# Nanobody edits against a fungal uL6 domain protein

This site posed a problem of mixed chemistry: a binder had to cover methionine and tryptophan on a helix while also meeting a strand bearing glutamates and loops bearing basic residues. The target was a large ribosomal subunit protein uL6 alpha-beta domain-containing protein from Pezizomycotina. All structures and binding outcomes here were computed, and none was measured.

Target: MGVSEGHTAILRLVGVGYRASVERRAGKEQYPGQKFLCLKLGFTHPVEEPIPRGVTVTTPSPTRVLLEGTNREIIMSFAGTVRMWRPPEPYKGKGVFINDETIKLKQKKIK

Starting nanobody: DVQLQASGGGSVQAGGSLRLSCVASQNNIEDYLMGWYRQVPGSQRERVALIRDGYTDYAGSVEGRFTISRDNAKNSIYLQMNNLKPEDSAVYYCRAQYRGSYWGQGTQVTVSS

Modelled complex:
Amino acid sequence: MGVSEGHTAILRLVGVGYRASVERRAGKEQYPGQKFLCLKLGFTHPVEEPIPRGVTVTTPSPTRVLLEGTNREIIMSFAGTVRMWRPPEPYKGKGVFINDETIKLKQKKIK
Amino acid sequence: DVQLQASGGGSVQAGGSLRLSCVASQNNIEDYLMGWYRQVPGSQRERVALIRDGYTDYAGSVEGRFTISRDNAKNSIYLQMNNLKPEDSAVYYCRAQYRGSYWGQGTQVTVSS
């Protein structure tokens, strides 16, 4: 990818209590000043993903995460990694969605 | 700490296949987000394929050609790489994550034209 306009991606967190923030984590940085995307996704522990160099991550709301940078491949690599913690599921429509991703809901027939 | 041992890299002609393996020192890896990343010199590691709790995920550049799988009895994940292209040449790293994040040493994959 040559020098070009910036690229963005949005992560949408859908689920009760799901939220994200951007934090520093002393002692875990892979380079000076690295921040971490920290997510509550219904696990017994928070999810903490190191933000790669060249990607700026902000949280316009607790359920929306904005990724910005000049390298689309790195942005989408990070987005895919985060989504994998809670991929969209078809019964309640919960999960981490990238951009305008949607999911067709299923009707539960077996408890 | 989880120790990860990756293997299976090598040199192959374009169109060929390789299978990478990653063995974890810890049992019960089914709860971990595990997968493969790759890195060419001068770049950051990028996602290739991930597996967690029955879900799989692939980078667009490898979808349809690579398959990730897990064998919980052997505490291992695998990456079957088919129809390899020169742009797939990289050092491939295994990653495991639960509360912490752990990386293997990497295994070189080289695809000749």

Positions follow each chain sequentially, without antibody numbering. Every edit was to the binder, and each mutant was built from and compared with the running best, initially the starting nanobody.

## R to Q at position 52, Y to F at 55, Y to S at 98

In CDR2, R52 lay against the target's F43 and W85 and hydrogen-bonded to the W85 backbone, while Y55 covered M84 and P87. In CDR3, Y98 touched the target's H45. Replacing all three ranked far worse. No reliable pose emerged, and the loss could not be assigned to one edit.

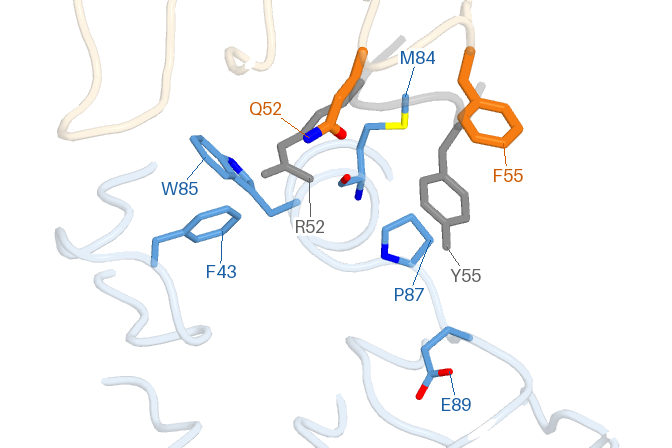
R to Q at position 52 and Y to F at 55 near target F43, M84, W85 and P87, with old side chains gray, new ones orange and target residues blue. Only one of the repeated predictions is pictured each time, with dashes for its possible hydrogen bonds; a bond that most other predictions lack is treated as absent in the text.

## Q to L at position 97

Q97 in CDR3 hydrogen-bonded to the target's E49 and E48 backbone, and rested on W85. Leucine was computed to be unfavorable. Its pose was uncertain, but it plausibly kept glutamine's bulk without the compensating hydrogen bonds.

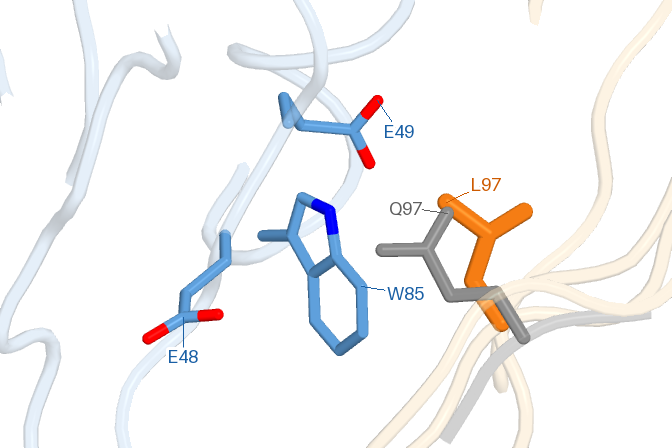
Q to L at position 97, beside target E48, E49 and W85.

## L to N at position 33

L33 in CDR1 sat against the target's M84 and W85. With asparagine, predicted binding was greatly reduced and the placement was unreliable. A polar amide probably covered this hydrophobic pair poorly.

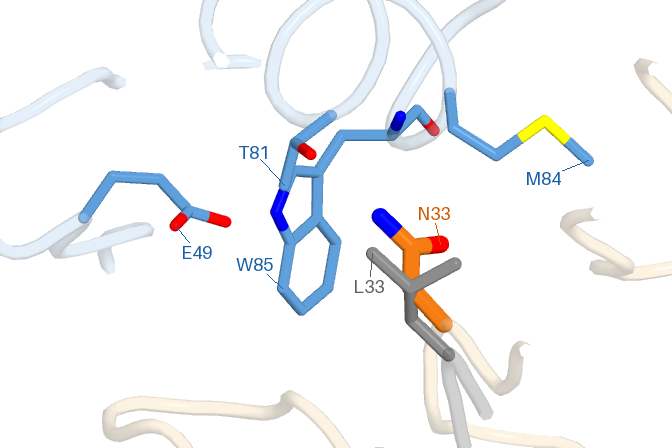
L to N at position 33, near target T81, M84 and W85.

## R to G at position 99

R99 in CDR3 leaned on the target's H45. The glycine mutant was inferior by the score and had no dependable pose. Losing the side chain may have removed support for the loop.

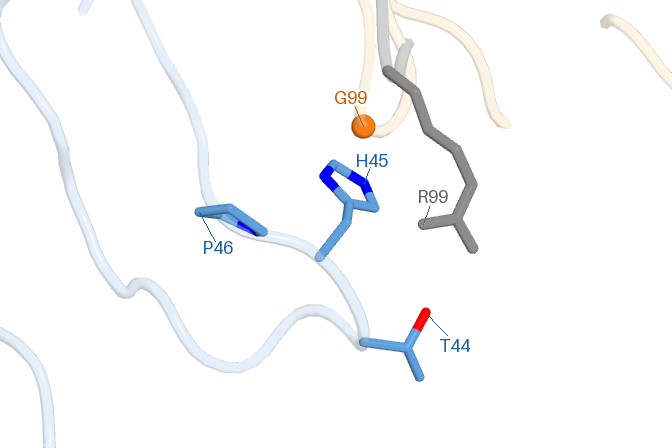
R to G at position 99, near target T44, H45 and P46.

## L to F at position 50

L50 in CDR2 met the target helix at T81 and M84. Phenylalanine was predicted to be very harmful. The model could not place this mutant with confidence, but a rigid ring may have crowded the helix.

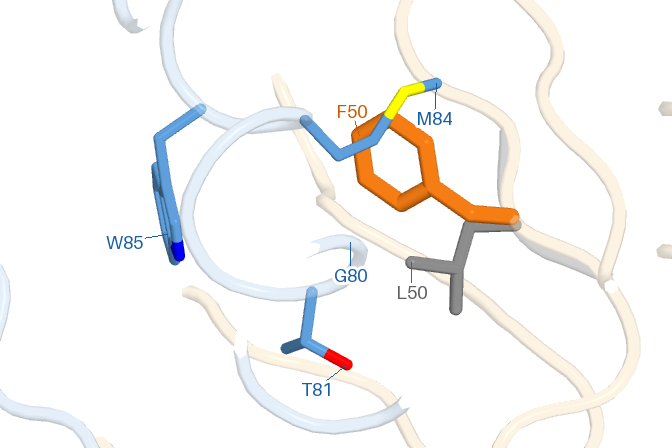
L to F at position 50, laid onto the earlier pose near target T81 and M84.

## L to I at position 50, T to I at 56, Y to H at 98

Binder L50 contacted target T81 and M84, binder T56 grazed M84, and binder Y98 touched H45. The combined edits ranked far worse and left the pose unresolved. Isoleucine's different branching may have mattered at position 50, but that edit was not isolated.

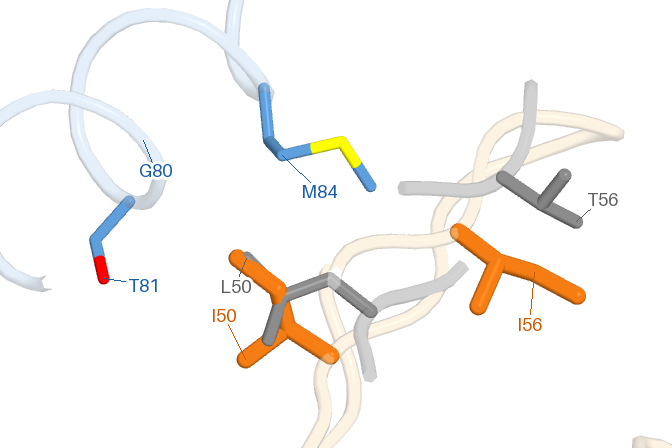
L to I at position 50 and T to I at 56, near target G80, T81 and M84.

## R to W at position 52

R52 lay along the target's F43 and W85 and bonded to the W85 backbone. Tryptophan was computed to be strongly unfavorable, with no trustworthy pose. An indole perhaps could not match arginine's flexible reach.

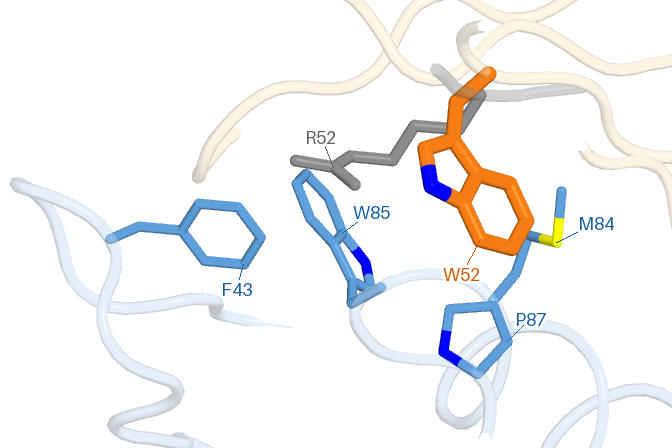
R to W at position 52, laid onto the earlier pose near target F43 and W85.

## R to I at position 99

R99's contact was with the target's H45. Isoleucine reduced predicted binding and left the placement doubtful. Since glycine had also lost ground, arginine's length or charge seemed to matter.

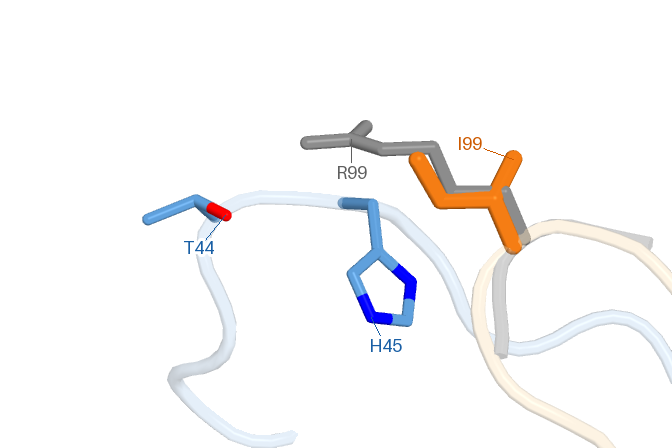
R to I at position 99, near target T44 and H45.

## L to Y at position 50

L50 rested on the target's T81 and M84. The tyrosine mutant was far inferior by the score and lacked a convincing pose. Together with phenylalanine, it suggested too little room for an aromatic ring.

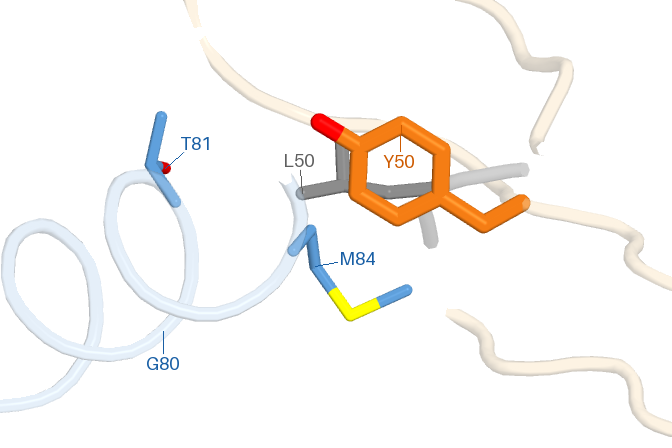
L to Y at position 50, near target G80, T81 and M84.

## Q to G at position 97, Y to R at 98, R to G at 99

Binder Q97 contacted the target's E48, E49 and W85, while binder Y98 and R99 both touched H45. This mutant ranked better and became the running best.

R98 kept the H45 contact and formed a backbone-to-backbone hydrogen bond with target E48. G97 only brushed W85, and G99 skimmed K28, P46 and E48. In the framework, R47 traded a hydrogen bond to the target's M76 backbone for one to S77, Y37 lost its bond to target T81, and E46 no longer sat near the like-charged target E73. The loop may have settled differently against the strand, though no single edit could yet be credited.

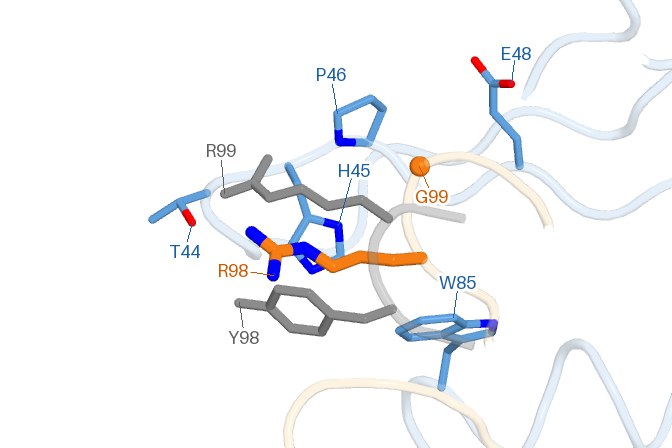
Y to R at position 98 and R to G at 99, near target H45, P46, E48 and W85.

## L to G at position 33, G to Q at 97, R to Y at 98

Binder L33 covered the target's M84 and W85, G97 grazed W85, and R98 engaged H45 and the E48 backbone. Predicted binding was sharply reduced, and no credible pose remained. Removing leucine while reverting two loop residues probably disturbed both regions.

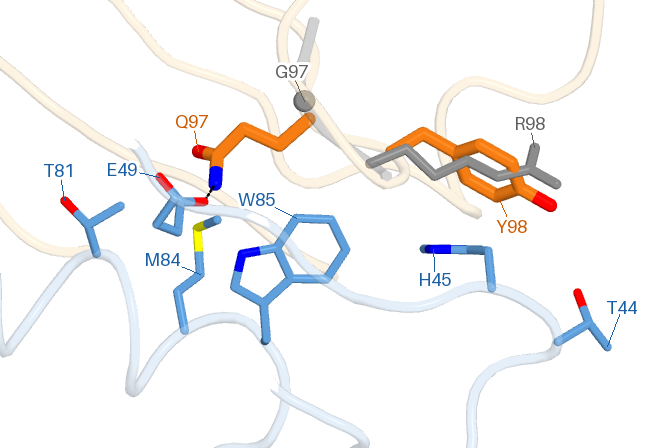
R to Y at position 98 and G to Q at 97, near target H45, E49 and W85.

## Y to N at position 55

Y55 lay over the target's M84 and P87. Asparagine was predicted to be helpful and was carried forward. N55 kept only the M84 contact, while binder R47 gained a hydrogen bond to the target's S77 backbone. The ring was evidently dispensable, although the local contacts did not explain the gain.

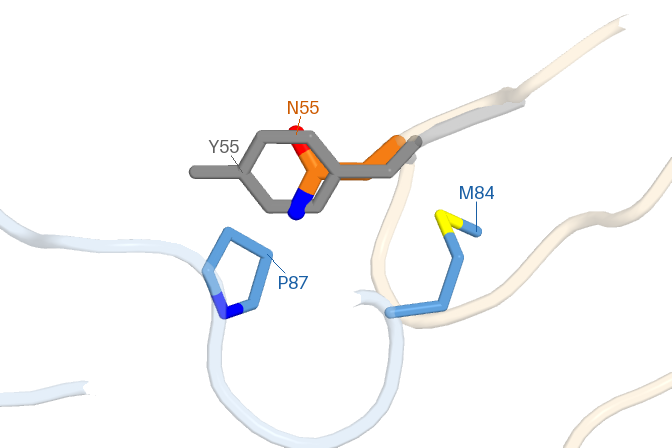
Y to N at position 55, near target M84 and P87.

## G to Q at position 97

G97 made only glancing contact with the target's W85. Restoring glutamine ranked far worse. Q97 bonded to target E49 and pressed on W85, but binder Q44 lost its packing against target R53, and binder R47 its new bond to the S77 backbone. Glycine's small size or flexibility probably let the whole binder sit better.

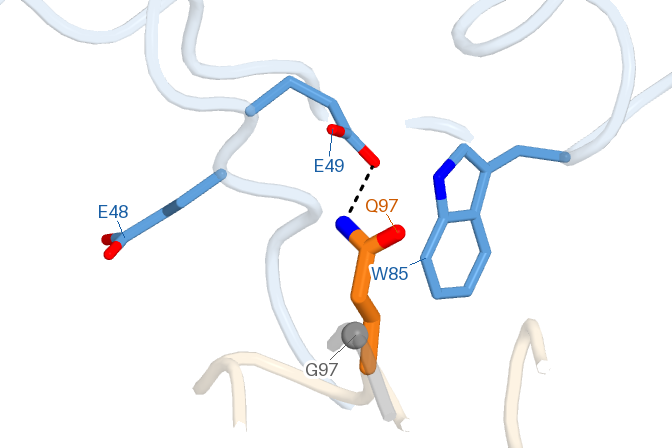
G to Q at position 97, beside target E48, E49 and W85.

## G to R at position 99

G99 lightly touched the target's K28, P46 and E48. The arginine mutant was superior by the score and became the running best.

R99 now lay against P46 and E48 and formed a salt bridge with E48, which apparently outweighed its closeness to the positive K28. Binder G100 gained a backbone-to-backbone bond with E48, R98 reached target W85, and L33 reached target T81. Binder R47 lost its bond to the S77 backbone.

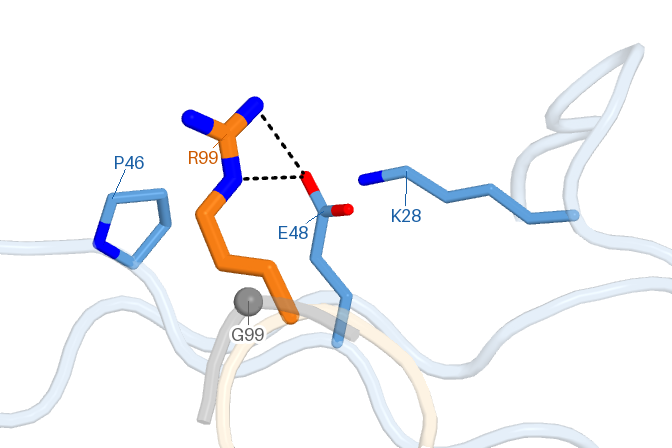
G to R at position 99, near target K28, P46 and E48.

## R to Y at position 98

R98 touched the target's H45 and W85 and paired with the E48 backbone. Tyrosine was computed to be highly unfavorable. Y98 kept only H45, binder R99 lost its packing on E48, and binder E46 again approached target E73. Arginine therefore seemed to hold the loop in position against the strand.

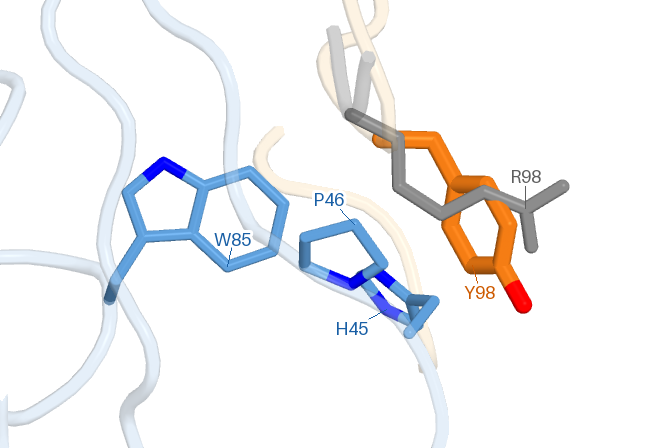
R to Y at position 98, near target H45, P46 and W85.

## R to F at position 52, R to K at 99, G to I at 100

Binder R52 contacted the target's F43 and W85, R99 met P46 and formed the E48 salt bridge, and G100 paired with the E48 backbone. This mutant ranked far worse.

F52 added contact with M84, but K99 kept only P46, and I100 merely grazed K28 and E48. Binder L33 lost target T81 and M84, and N55 lost M84. Losing the bonds to E48 was a likely cause, though the edits were not separated.

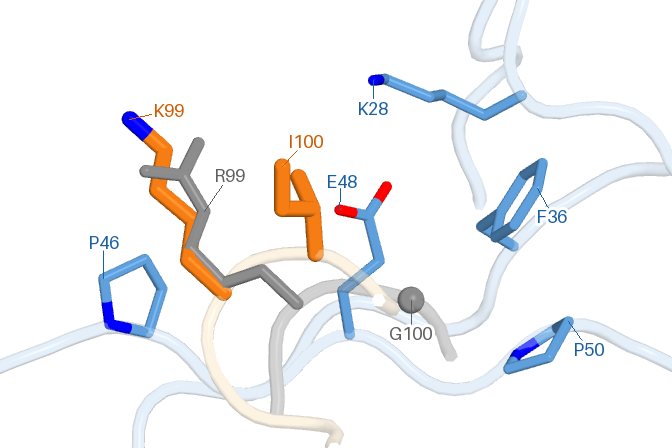
R to K at position 99 and G to I at 100, near target K28, P46 and E48.

## The resulting design

The best design overall carried Y to N at position 55, Q to G at 97 and Y to R at 98, with position 99 back to arginine. It ranked far better than the start, and its interface was predicted with confidence.

Final nanobody: DVQLQASGGGSVQAGGSLRLSCVASQNNIEDYLMGWYRQVPGSQRERVALIRDGNTDYAGSVEGRFTISRDNAKNSIYLQMNNLKPEDSAVYYCRAGRRGSYWGQGTQVTVSS

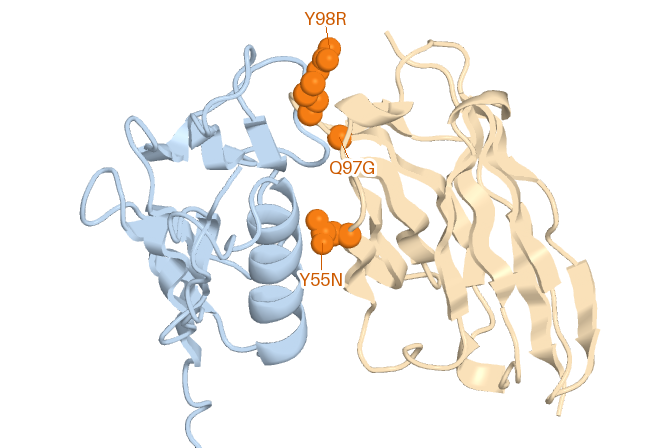
The final complex, with the target pale blue, the binder pale orange and side chains that differ from the start as orange spheres.

## What the predictions favored

On the target's T81, M84 and W85 patch, the predictions favored leucine at binder positions 33 and 50, with R52 reaching F43 and W85 and the smaller, polar N55 beside M84. Asparagine at 33, aromatic rings at 50 and tryptophan at 52 were edits to avoid.

Along the acidic strand, they favored glycine at binder position 97, arginine at 98 and 99, and backbone pairing from R98 and G100 to target E48. In that loop, glutamine at 97, tyrosine at 98 and glycine at 99 each reduced predicted binding, even though glutamine added a local hydrogen bond.

Binder R95 paired with target E49, D57 touched M84, and framework Q44 and R47 met target R53 and S77. Those positions were never edited, so their preferences remained untested.